Fitting a minibinder to a Roseateles immunity protein

Exposed aromatic rings offer a binder greasy surface to cover, but when charged side chains and bare backbone lie beside them, covering the rings risks stranding polar groups away from water. That was the problem posed by this loop-rich site on immunity protein 50 of a polymorphic toxin system from Roseateles. All structures and binding effects described here were predicted, and none was measured.

Target sequence: MPVIHFGTSSEYVKISLPPSFSTEAWLQVDVEIAVCGFQGRIEPWVEPTDFEAFTKQLRALYDSLQGEATLCPREGQFTIKLVCTPGGHIEVTGEAWSKATYENKLEYVLQLDQSFLAAPLRDLEGLRAAAGNSVG

Starting binder sequence: MSEKEEEAEYYFERVKNKLEEFAEALERGDVKEPDKVMDDLEVFIEIAEKFYEVYGDERFEELVEEYEELLEELKEEYEEEEN

Predicted complex (target, then binder):
Amino acid sequence: MPVIHFGTSSEYVKISLPPSFSTEAWLQVDVEIAVCGFQGRIEPWVEPTDFEAFTKQLRALYDSLQGEATLCPREGQFTIKLVCTPGGHIEVTGEAWSKATYENKLEYVLQLDQSFLAAPLRDLEGLRAAAGNSVG
Amino acid sequence: MSEKEEEAEYYFERVKNKLEEFAEALERGDVKEPDKVMDDLEVFIEIAEKFYEVYGDERFEELVEEYEELLEELKEEYEEEEN
């Protein structure tokens, strides 16, 4: 089961994908967020093209230490944005709603640096390769 | 049941439940964010359309027909309340 982990072992945004790549349109993923004082888990819906765009933006951000990468699915239950700031610092922000009726919202922030992005970027890039190879 | 048919059943149950949840909340009229819930209802109708294309399961098309009609009714009801 692919897992995309932004952060440390104790403070993170963790996205777990289903093991199947046969779905063409939408995926239901598991998102777990642990930040100081708060923890939550939701199952938002995302499109594969959202992941593709996010991965390209994150690669560009990682390589240039400039700009931002955003995953903002149309469903709206979960968002994540990474912004590179001076000194190679990475600010990760976003929103997570615990109910489909938008009753409870966690606005979260993590402060990372470039070294924390290598593994999740590699894992995201591996999803594209695995999806292309797992057909049939 | 084939793997594709199992996937169709898995997603049918989840999409149906989401559509029911959105519609029931909007019909009760006690949602805090009715515009967002309405937008998500529309998104999940589109998801059902796509799953019909992918899986060929007519139950997805039945959801689309049912909830497109309900969506129009709900949008009119909520627009009257705003005015």
């Amino acid at each position: 089961m692919p897992v995309i982990h932004f952060g440390t072992s104790s403070e993170y945004v963790k996205i777990s994908l289903p093991p199947s790549f046969s779905t063409e349109a939408w995926l239901q993923v598991d998102v777990e967020i642990a930040v100081c004082g708060f923890q939550g888990r939701i199952e938002p819906w995302v499109e594969p093209t959202d992941f593709e765009a996010f991965t390209k933006q994150l690669r560009a951000l990682y390589d240039s230490l400039q700009g931002e990468a955003t995953l903002c699915p149309r469903e709206g239950q979960f968002t994540i944005k990474l912004v590179c700031t001076p000194g190679g610092h990475i600010e990760v922000t976003g929103e997570a709603w615990s109910k489909a009726t938008y009753e409870n919202k966690l606005e979260y922030v993590l402060q990372l640096d470039q070294s924390f992005l290598a593994a999740p970027l590699r894992d995201l890039e591996g999803l594209r390769a695995a999806a292309g190879n797992s057909v049939g | 049941m084939s793997e594709k048919e199992e996937e169709a059943e898995y997603y049918f149950e989840r999409v149906k439940n989401k559509l029911e949840e959105f519609a029931e909340a909007l019909e009760r009229g006690d949602v805090k964010e009715p515009d967002k819930v309405m937008d998500d209802l529309e998104v999940f109708i589109e998801i059902a359309e796509k799953f019909y294309e992918v899986y060929g399961d007519e139950r997805f098309e039945e959801l689309v027909e049912e909830y497109e009609e309900l969506l129009e009714e709900l949008k009119e009801e909520y627009e009257e309340e705003e005015n």

The 83-residue binder met the target mainly through its first two helices. Each variant was built on the best design so far, called the template, and compared with it. Mutated residues always belong to the binder, and the partners they touch belong to the target.

The first variant had alanine in place of Lys18, which formed a salt bridge with the target's Glu75, and glutamine in place of Asp40, which touched Glu75 and hydrogen-bonded to Tyr102. The pair had essentially no effect on predicted binding, and the template stayed. Ala18 lost contact, while Gln40 bonded to the backbone of Glu75 and Ala100, perhaps offsetting the lost bridge.

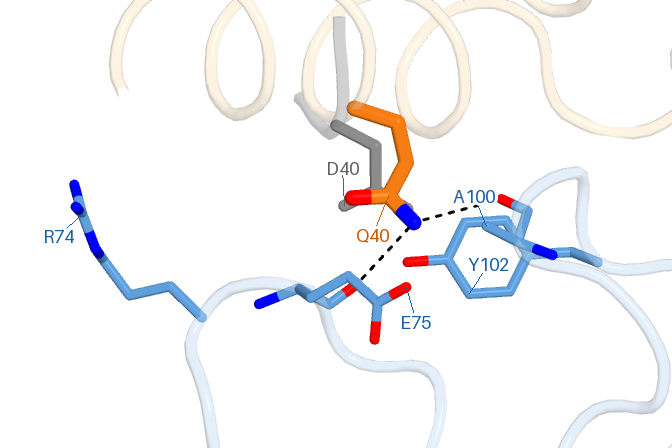
Glutamine in place of Asp40 near the target's Glu75, Ala100 and Tyr102, with the old side chain gray, the new one orange and target residues blue. Only one of the repeated predictions is pictured each time, with dashes for its possible hydrogen bonds; the text counts only contacts that most of the models share.

Glutamine in place of Asp40 returned, with methionine in place of Glu7, isoleucine in place of Val43 and alanine in place of Glu82. Glu7 had hydrogen-bonded to the target's Ser20, Val43 had touched Trp26 and Arg74, and Glu82 had no partner. The modelled complex bound more tightly, and this became the template. Met7 and Ile43 kept the same neighbors, and Gln40 bonded to Tyr102 and the Glu75 backbone. Removing an acid beside Glu75 and enlarging a nonpolar contact may both have helped.

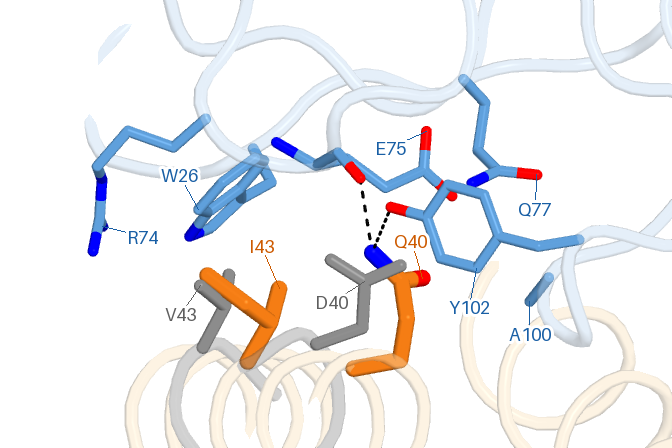
Glutamine in place of Asp40 and isoleucine in place of Val43, with the target's Trp26, Arg74, Glu75 and Tyr102.

Next came leucine in place of Glu3, which had no steady partner, and alanine in place of Lys18, which now only grazed the target's Trp45 and Ala100. With these, predicted binding improved, and both were carried forward. Neither new residue made a lasting contact, so any benefit was probably indirect: Gln40 gained hydrogen bonds to Glu75 and the Ala100 backbone, though it lost the one to Tyr102.

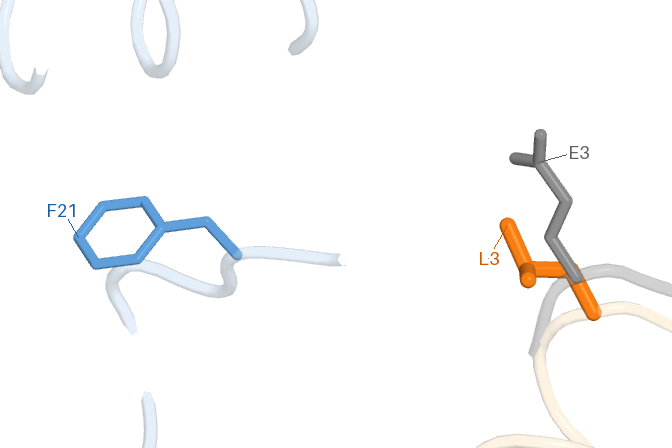
Leucine in place of Glu3, with the target's Phe21.

Threonine in place of Arg14 was paired with tryptophan in place of Phe51. The arginine had bonded to the target's Gln28 and leaned on Trp45, and the phenylalanine had covered Ala25, Trp26 and Trp45. Once changed, the binder was predicted to hold the target far more loosely. Thr14 kept only Trp45, and Trp51 only Ala25, suggesting that the larger ring fitted poorly against the target's tryptophans.

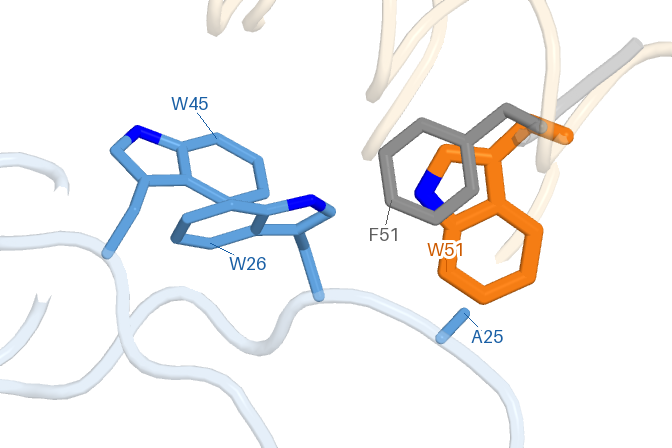
Tryptophan in place of Phe51, with the target's Ala25, Trp26 and Trp45.

Another variant carried methionine in place of Glu6, proline in place of Arg14 and isoleucine in place of Phe22. Glu6 had no partner, Arg14 met the target's Gln28 and Trp45, and Phe22 touched Ala100 and Thr101. Computed affinity climbed, and this became the template. Met6 made no contact, Pro14 lay against Trp45, and Ile22 kept the old partners. The binder's Tyr11 now bonded to the Gln28 backbone, possibly using room the arginine had vacated, and Gln40 regained its bond to Tyr102.

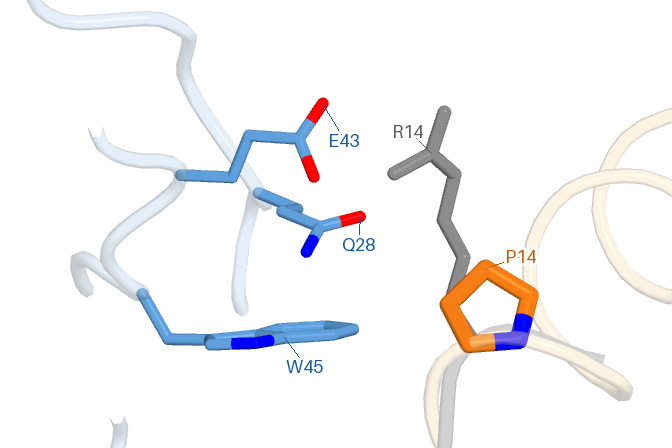
Proline in place of Arg14, with the target's Gln28, Glu43 and Trp45.

Tyrosine in place of Glu21, alanine in place of Val37, arginine in place of Ile43 and methionine in place of Tyr55 came together. Glu21 had formed a salt bridge with the target's Lys99, Val37 had touched Thr101, Ile43 had met Trp26, Arg74 and Glu75, and Tyr55 had touched Ser22. The set greatly weakened predicted binding. Tyr21 bonded to Glu103, but Ala37 and Met55 lost contact. Arg43 left Trp26 and put a positive charge beside Arg74, a plausible further cost.

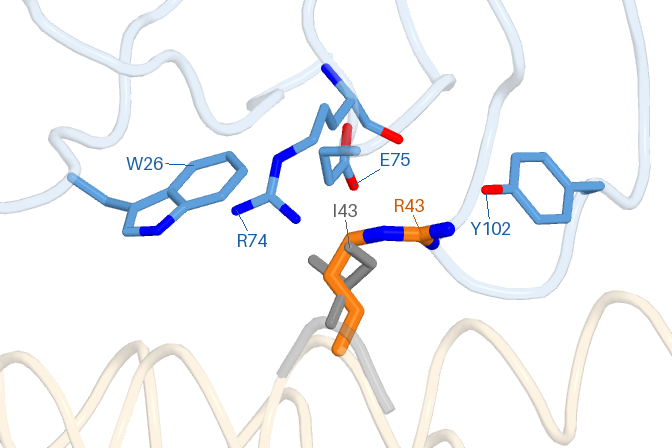
Arginine in place of Ile43, with the target's Trp26, Arg74 and Glu75.

Then came arginine in place of Glu21, glycine in place of Glu46 and glutamate in place of Ile47. The two acids had paired with the target's Lys99 and Arg74, and Ile47 had rested on Trp26 and Trp45. The modelled complex bound far less tightly than the template. Both salt bridges vanished, and Glu47 of the binder bonded to Trp26 but left Trp45. A charge among the rings was probably costly, as was helix-loosening glycine.

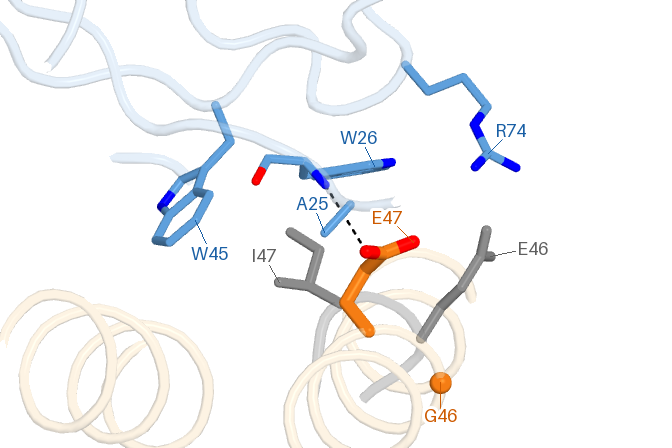
Glutamate in place of Ile47 and glycine in place of Glu46, with the target's Trp26, Trp45 and Arg74.

A further variant had alanine in place of Leu3, proline in place of Glu21, valine in place of Ile47 and leucine in place of Tyr55. The old residues had respectively brushed the target's Ser20, paired with Lys99, covered both tryptophans and touched Ser22. With these mutations, predicted binding weakened. Val47 still reached both rings, but the others made no steady contact. The lost salt bridge or a proline within the helix could have been responsible.

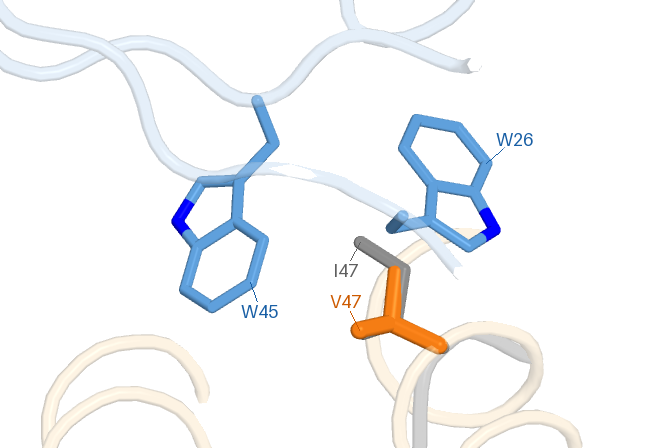
Valine in place of Ile47, with the target's Trp26 and Trp45.

Proline in place of Lys36, which lay along the target's Tyr102, accompanied phenylalanine in place of Ile47, the neighbor of both tryptophans. Once mutated, the binder was expected to bind far more loosely. Both new residues kept the old partners, but the binder's Ile43 lost Trp26 and Gln40 lost a bond to Glu75. Crowding by the ring or distortion by proline may have shifted the second helix.

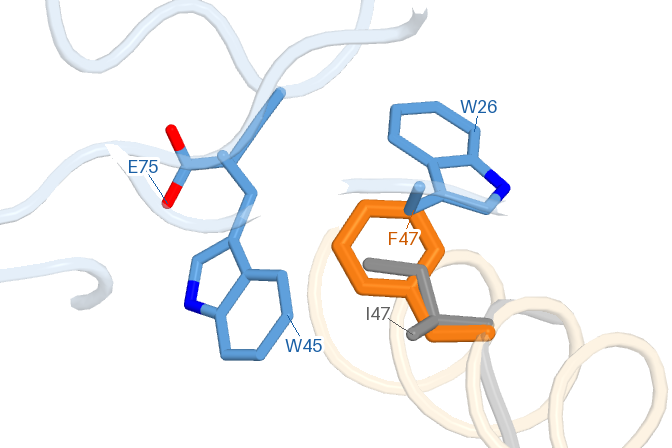
Phenylalanine in place of Ile47, with the target's Trp26, Trp45 and Glu75.

Arginine in place of Pro14 was tried with arginine in place of Gln40. The proline had touched the target's Trp45, and the glutamine had bonded to Glu75, Ala100 and Tyr102. Computed affinity fell steeply. Yet Arg14 formed a salt bridge with Glu43, and Arg40 formed one with Glu75. The binder's Tyr11 lost Gln28, and position 40 no longer bonded to Tyr102 or the Glu75 backbone, so the new charge pairs apparently did not repay the disturbed fit.

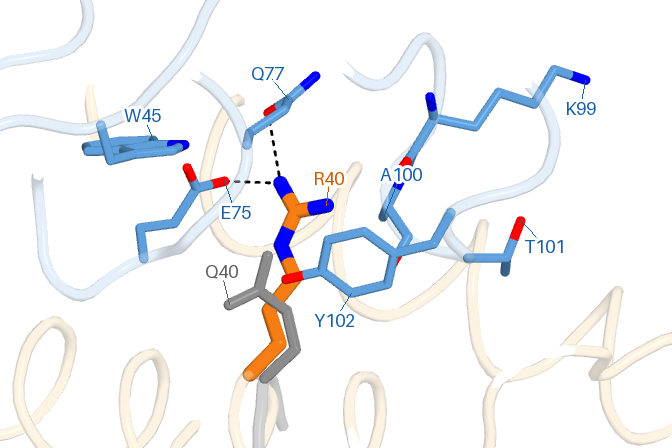
Arginine in place of Gln40, with the target's Glu75, Gln77, Lys99, Ala100 and Tyr102.

Histidine in place of Lys50 came with isoleucine in place of both Val64 and Leu70, and lysine in place of Glu80. Only Lys50 had met the target, touching Glu24 and Ala25 and bonding to the Glu24 backbone. The mutations weakened predicted binding. His50 kept that bond and reached Trp26, but the binder's Phe51 lost Ala25 and Val54 lost Glu24. This edge may have loosened, though the other mutations, all in the third helix, could have acted through the fold.

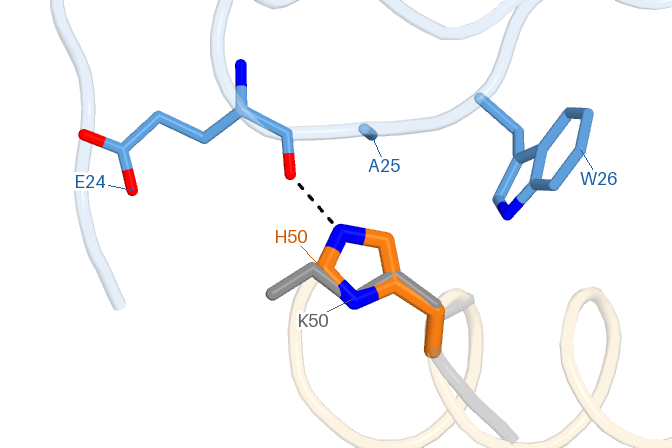
Histidine in place of Lys50, with the target's Glu24, Ala25 and Trp26.

The next variant had tyrosine in place of Phe12, aspartate in place of Glu46 and lysine in place of Glu66. Only Glu46 had been at the interface, paired with the target's Arg74 and close to its Glu47. The modelled complex bound about as tightly as the template, which was retained. Asp46 preserved the salt bridge and the others stayed out of contact, suggesting that either acid could serve.

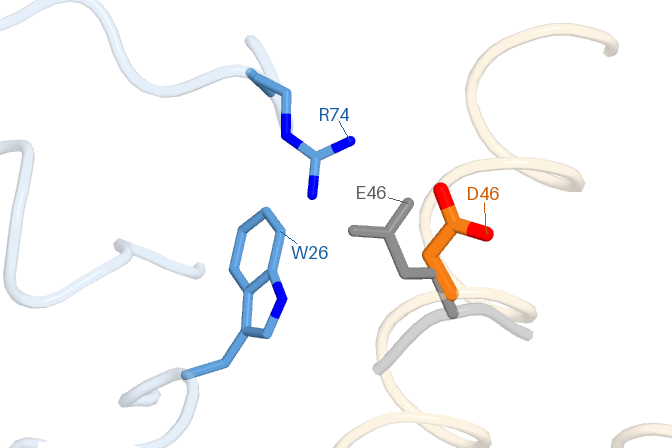
Aspartate in place of Glu46, with the target's Trp26 and Arg74.

Methionine in place of Lys50 was combined with tyrosine in place of Phe51. The lysine had bonded to the target's Glu24 backbone, and the phenylalanine had covered Ala25 and both tryptophans. With this pair, predicted binding weakened. Tyr51 kept those contacts and bonded to the Trp26 backbone, but Met50 lost Glu24. The new hydroxyl may have gained too little to cover that loss and its own removal from water.

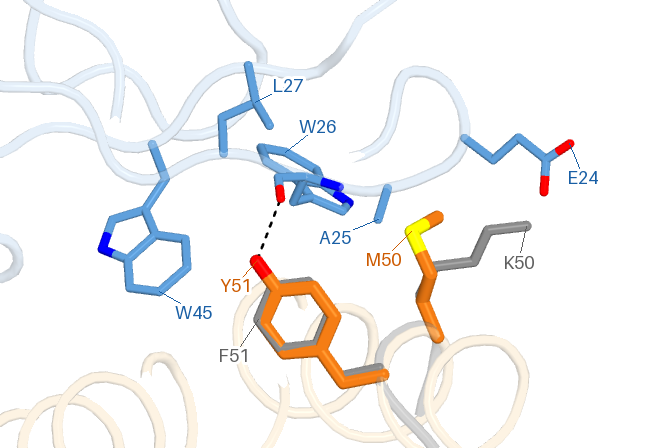
Tyrosine in place of Phe51 and methionine in place of Lys50, with the target's Glu24, Ala25, Trp26 and Trp45.

Tryptophan in place of both Ile22 and Lys32 came with histidine in place of Ile47 and lysine in place of Phe51. Ile22 had touched the target's Ala100 and Thr101, Lys32 had bonded to the Glu103 backbone, and the other two had covered the tryptophans. Once altered, the binder was predicted to bind far more loosely. No reliable bound arrangement emerged, so contacts could not be read, but polar groups facing the rings were a likely liability.

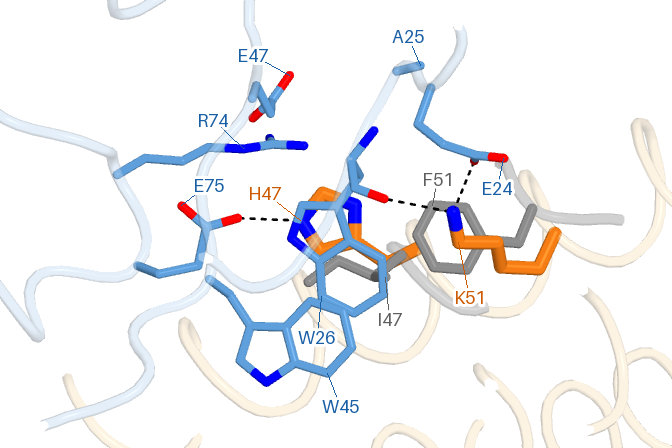
Histidine in place of Ile47 and lysine in place of Phe51, with the target's Ala25, Trp26 and Trp45.

Tryptophan in place of Val15 and alanine in place of Phe51 changed two residues that touched the target's Trp45. Computed affinity dropped sharply. Trp15 still met that ring, but Ala51 touched nothing and the binder's Pro14 lost Trp45. Bulk added on one helix apparently could not replace bulk removed from the other.

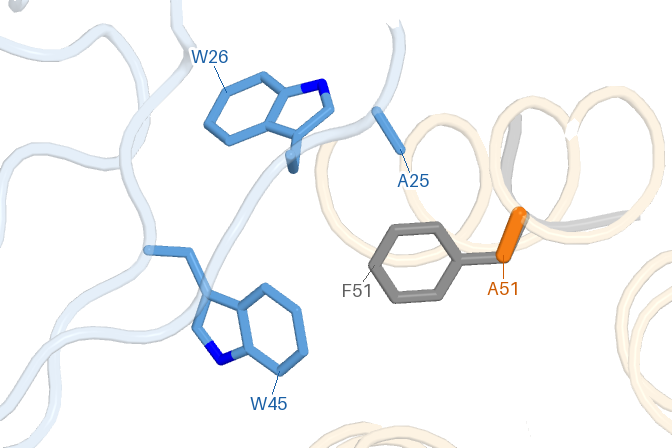
Alanine in place of Phe51, with the target's Ala25, Trp26 and Trp45.

Glycine in place of Tyr10, which rested on the target's Pro18, was paired with alanine in place of Glu21, the partner of Lys99. These mutations weakened predicted binding. Gly10 made no contact, Ala21 only skimmed Thr101, and the binder's Tyr11 lost Gln28. The missing ring, the missing salt bridge and a more flexible helix could each have contributed.

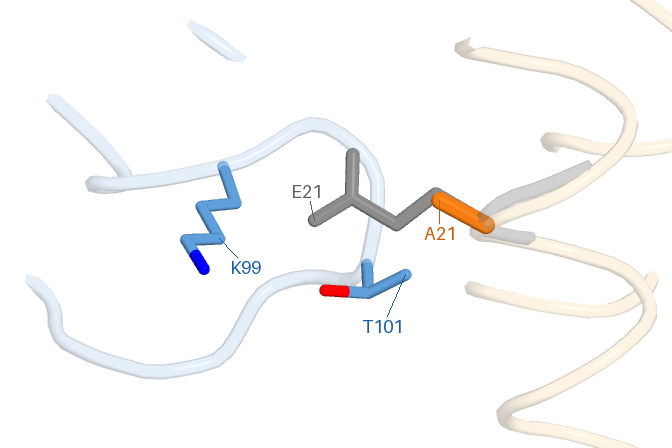
Alanine in place of Glu21, with the target's Lys99 and Thr101.

Tyrosine in place of Phe44 came with alanine in place of Ile47. Phe44 had lain against the target's Trp45, Glu75 and Ala100, and Ile47 against both tryptophans. The modelled complex bound far less tightly than the template. Tyr44 added a hydrogen bond to Glu75, but Ala47 no longer reached Trp45, and the binder's Glu21 lost Lys99. A gap in the nonpolar center probably outweighed the new bond.

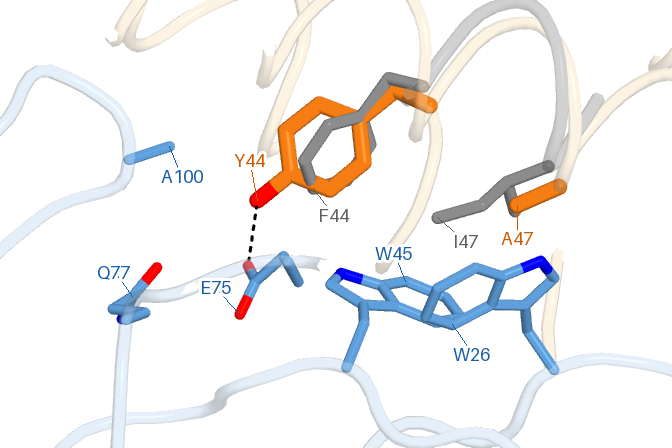
Tyrosine in place of Phe44 and alanine in place of Ile47, with the target's Trp26, Trp45, Glu75 and Ala100.

Glutamine in place of Met7, which touched the target's Ser20, was joined by tryptophan in place of Phe51, which covered Ala25 and both tryptophans. With these, predicted binding weakened greatly. Gln7 bonded to Ser20 and the Phe21 backbone. Trp51 bonded to the Trp26 backbone but again failed to nestle against either ring, which pointed to a poor fit, although this mutation was never tested alone.

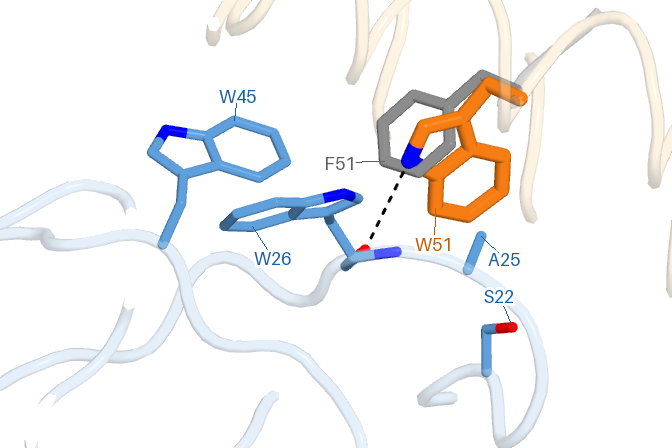
Tryptophan in place of Phe51, with the target's Ser22, Ala25, Trp26 and Trp45.

Alanine in place of Val15, valine in place of Ile22, arginine in place of Val37 and glutamate in place of Tyr55 were made together. Val15 had touched the target's Trp45, Ile22 had met Ala100 and Thr101, Val37 had met Thr101, and Tyr55 had touched Ser22. Once they were in, the binder was expected to bind far more loosely. Its placement was too uncertain to assign contacts, but shrinking or charging these side chains may have undermined several parts of the interface.

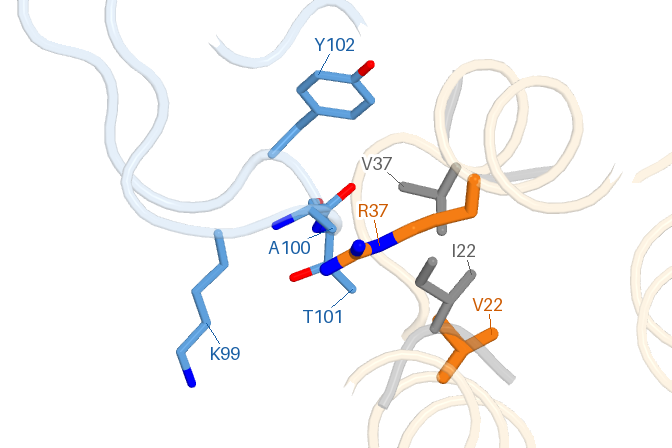
Arginine in place of Val37 and valine in place of Ile22, overlaid on the template's pose with the target's Lys99, Ala100, Thr101 and Tyr102.

The best design was the template that introduced Pro14. It carried Leu3, Met6, Met7, Pro14, Ala18, Ile22, Gln40, Ile43 and Ala82, had a confidently modelled interface, and was predicted to bind far better than the start.

Final binder sequence: MSLKEMMAEYYFEPVKNALEEIAEALERGDVKEPDKVMDQLEIFIEIAEKFYEVYGDERFEELVEEYEELLEELKEEYEEEAN

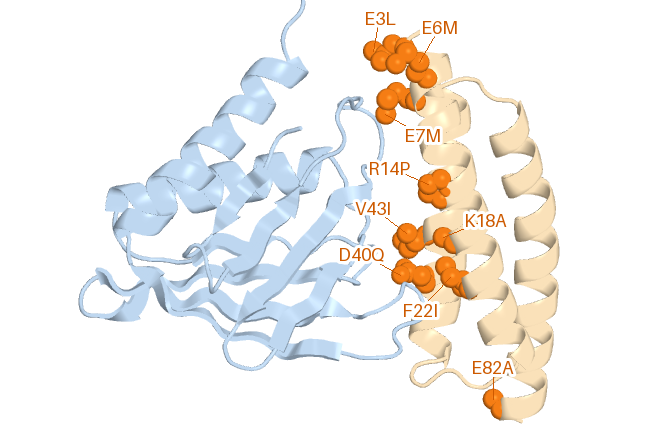
The final complex, with the target pale blue, the binder pale orange and side chains that differ from the start as orange spheres.

Because mutations always came in groups, the preferences of single positions remain inferences. The predictions favored a closely fitted nonpolar cover for the target's Trp26 and Trp45, made of the binder's Ile43, Phe44, Ile47 and Phe51, supported by Pro14 and Val15. They favored neutral glutamine at position 40, hydrogen-bonding to the target's Glu75, Ala100 and Tyr102, and medium-sized nonpolar side chains at positions 22 and 37 against Thr101. At the rim, they favored the binder's Tyr11 reaching the Gln28 backbone, Lys50 reaching the Glu24 backbone, and acids at positions 21 and 46 facing Lys99 and Arg74. They disfavored variants that enlarged, shrank or charged positions 47 and 51, put arginine at 40 or 43, or traded close packing for an extra hydrogen bond or salt bridge.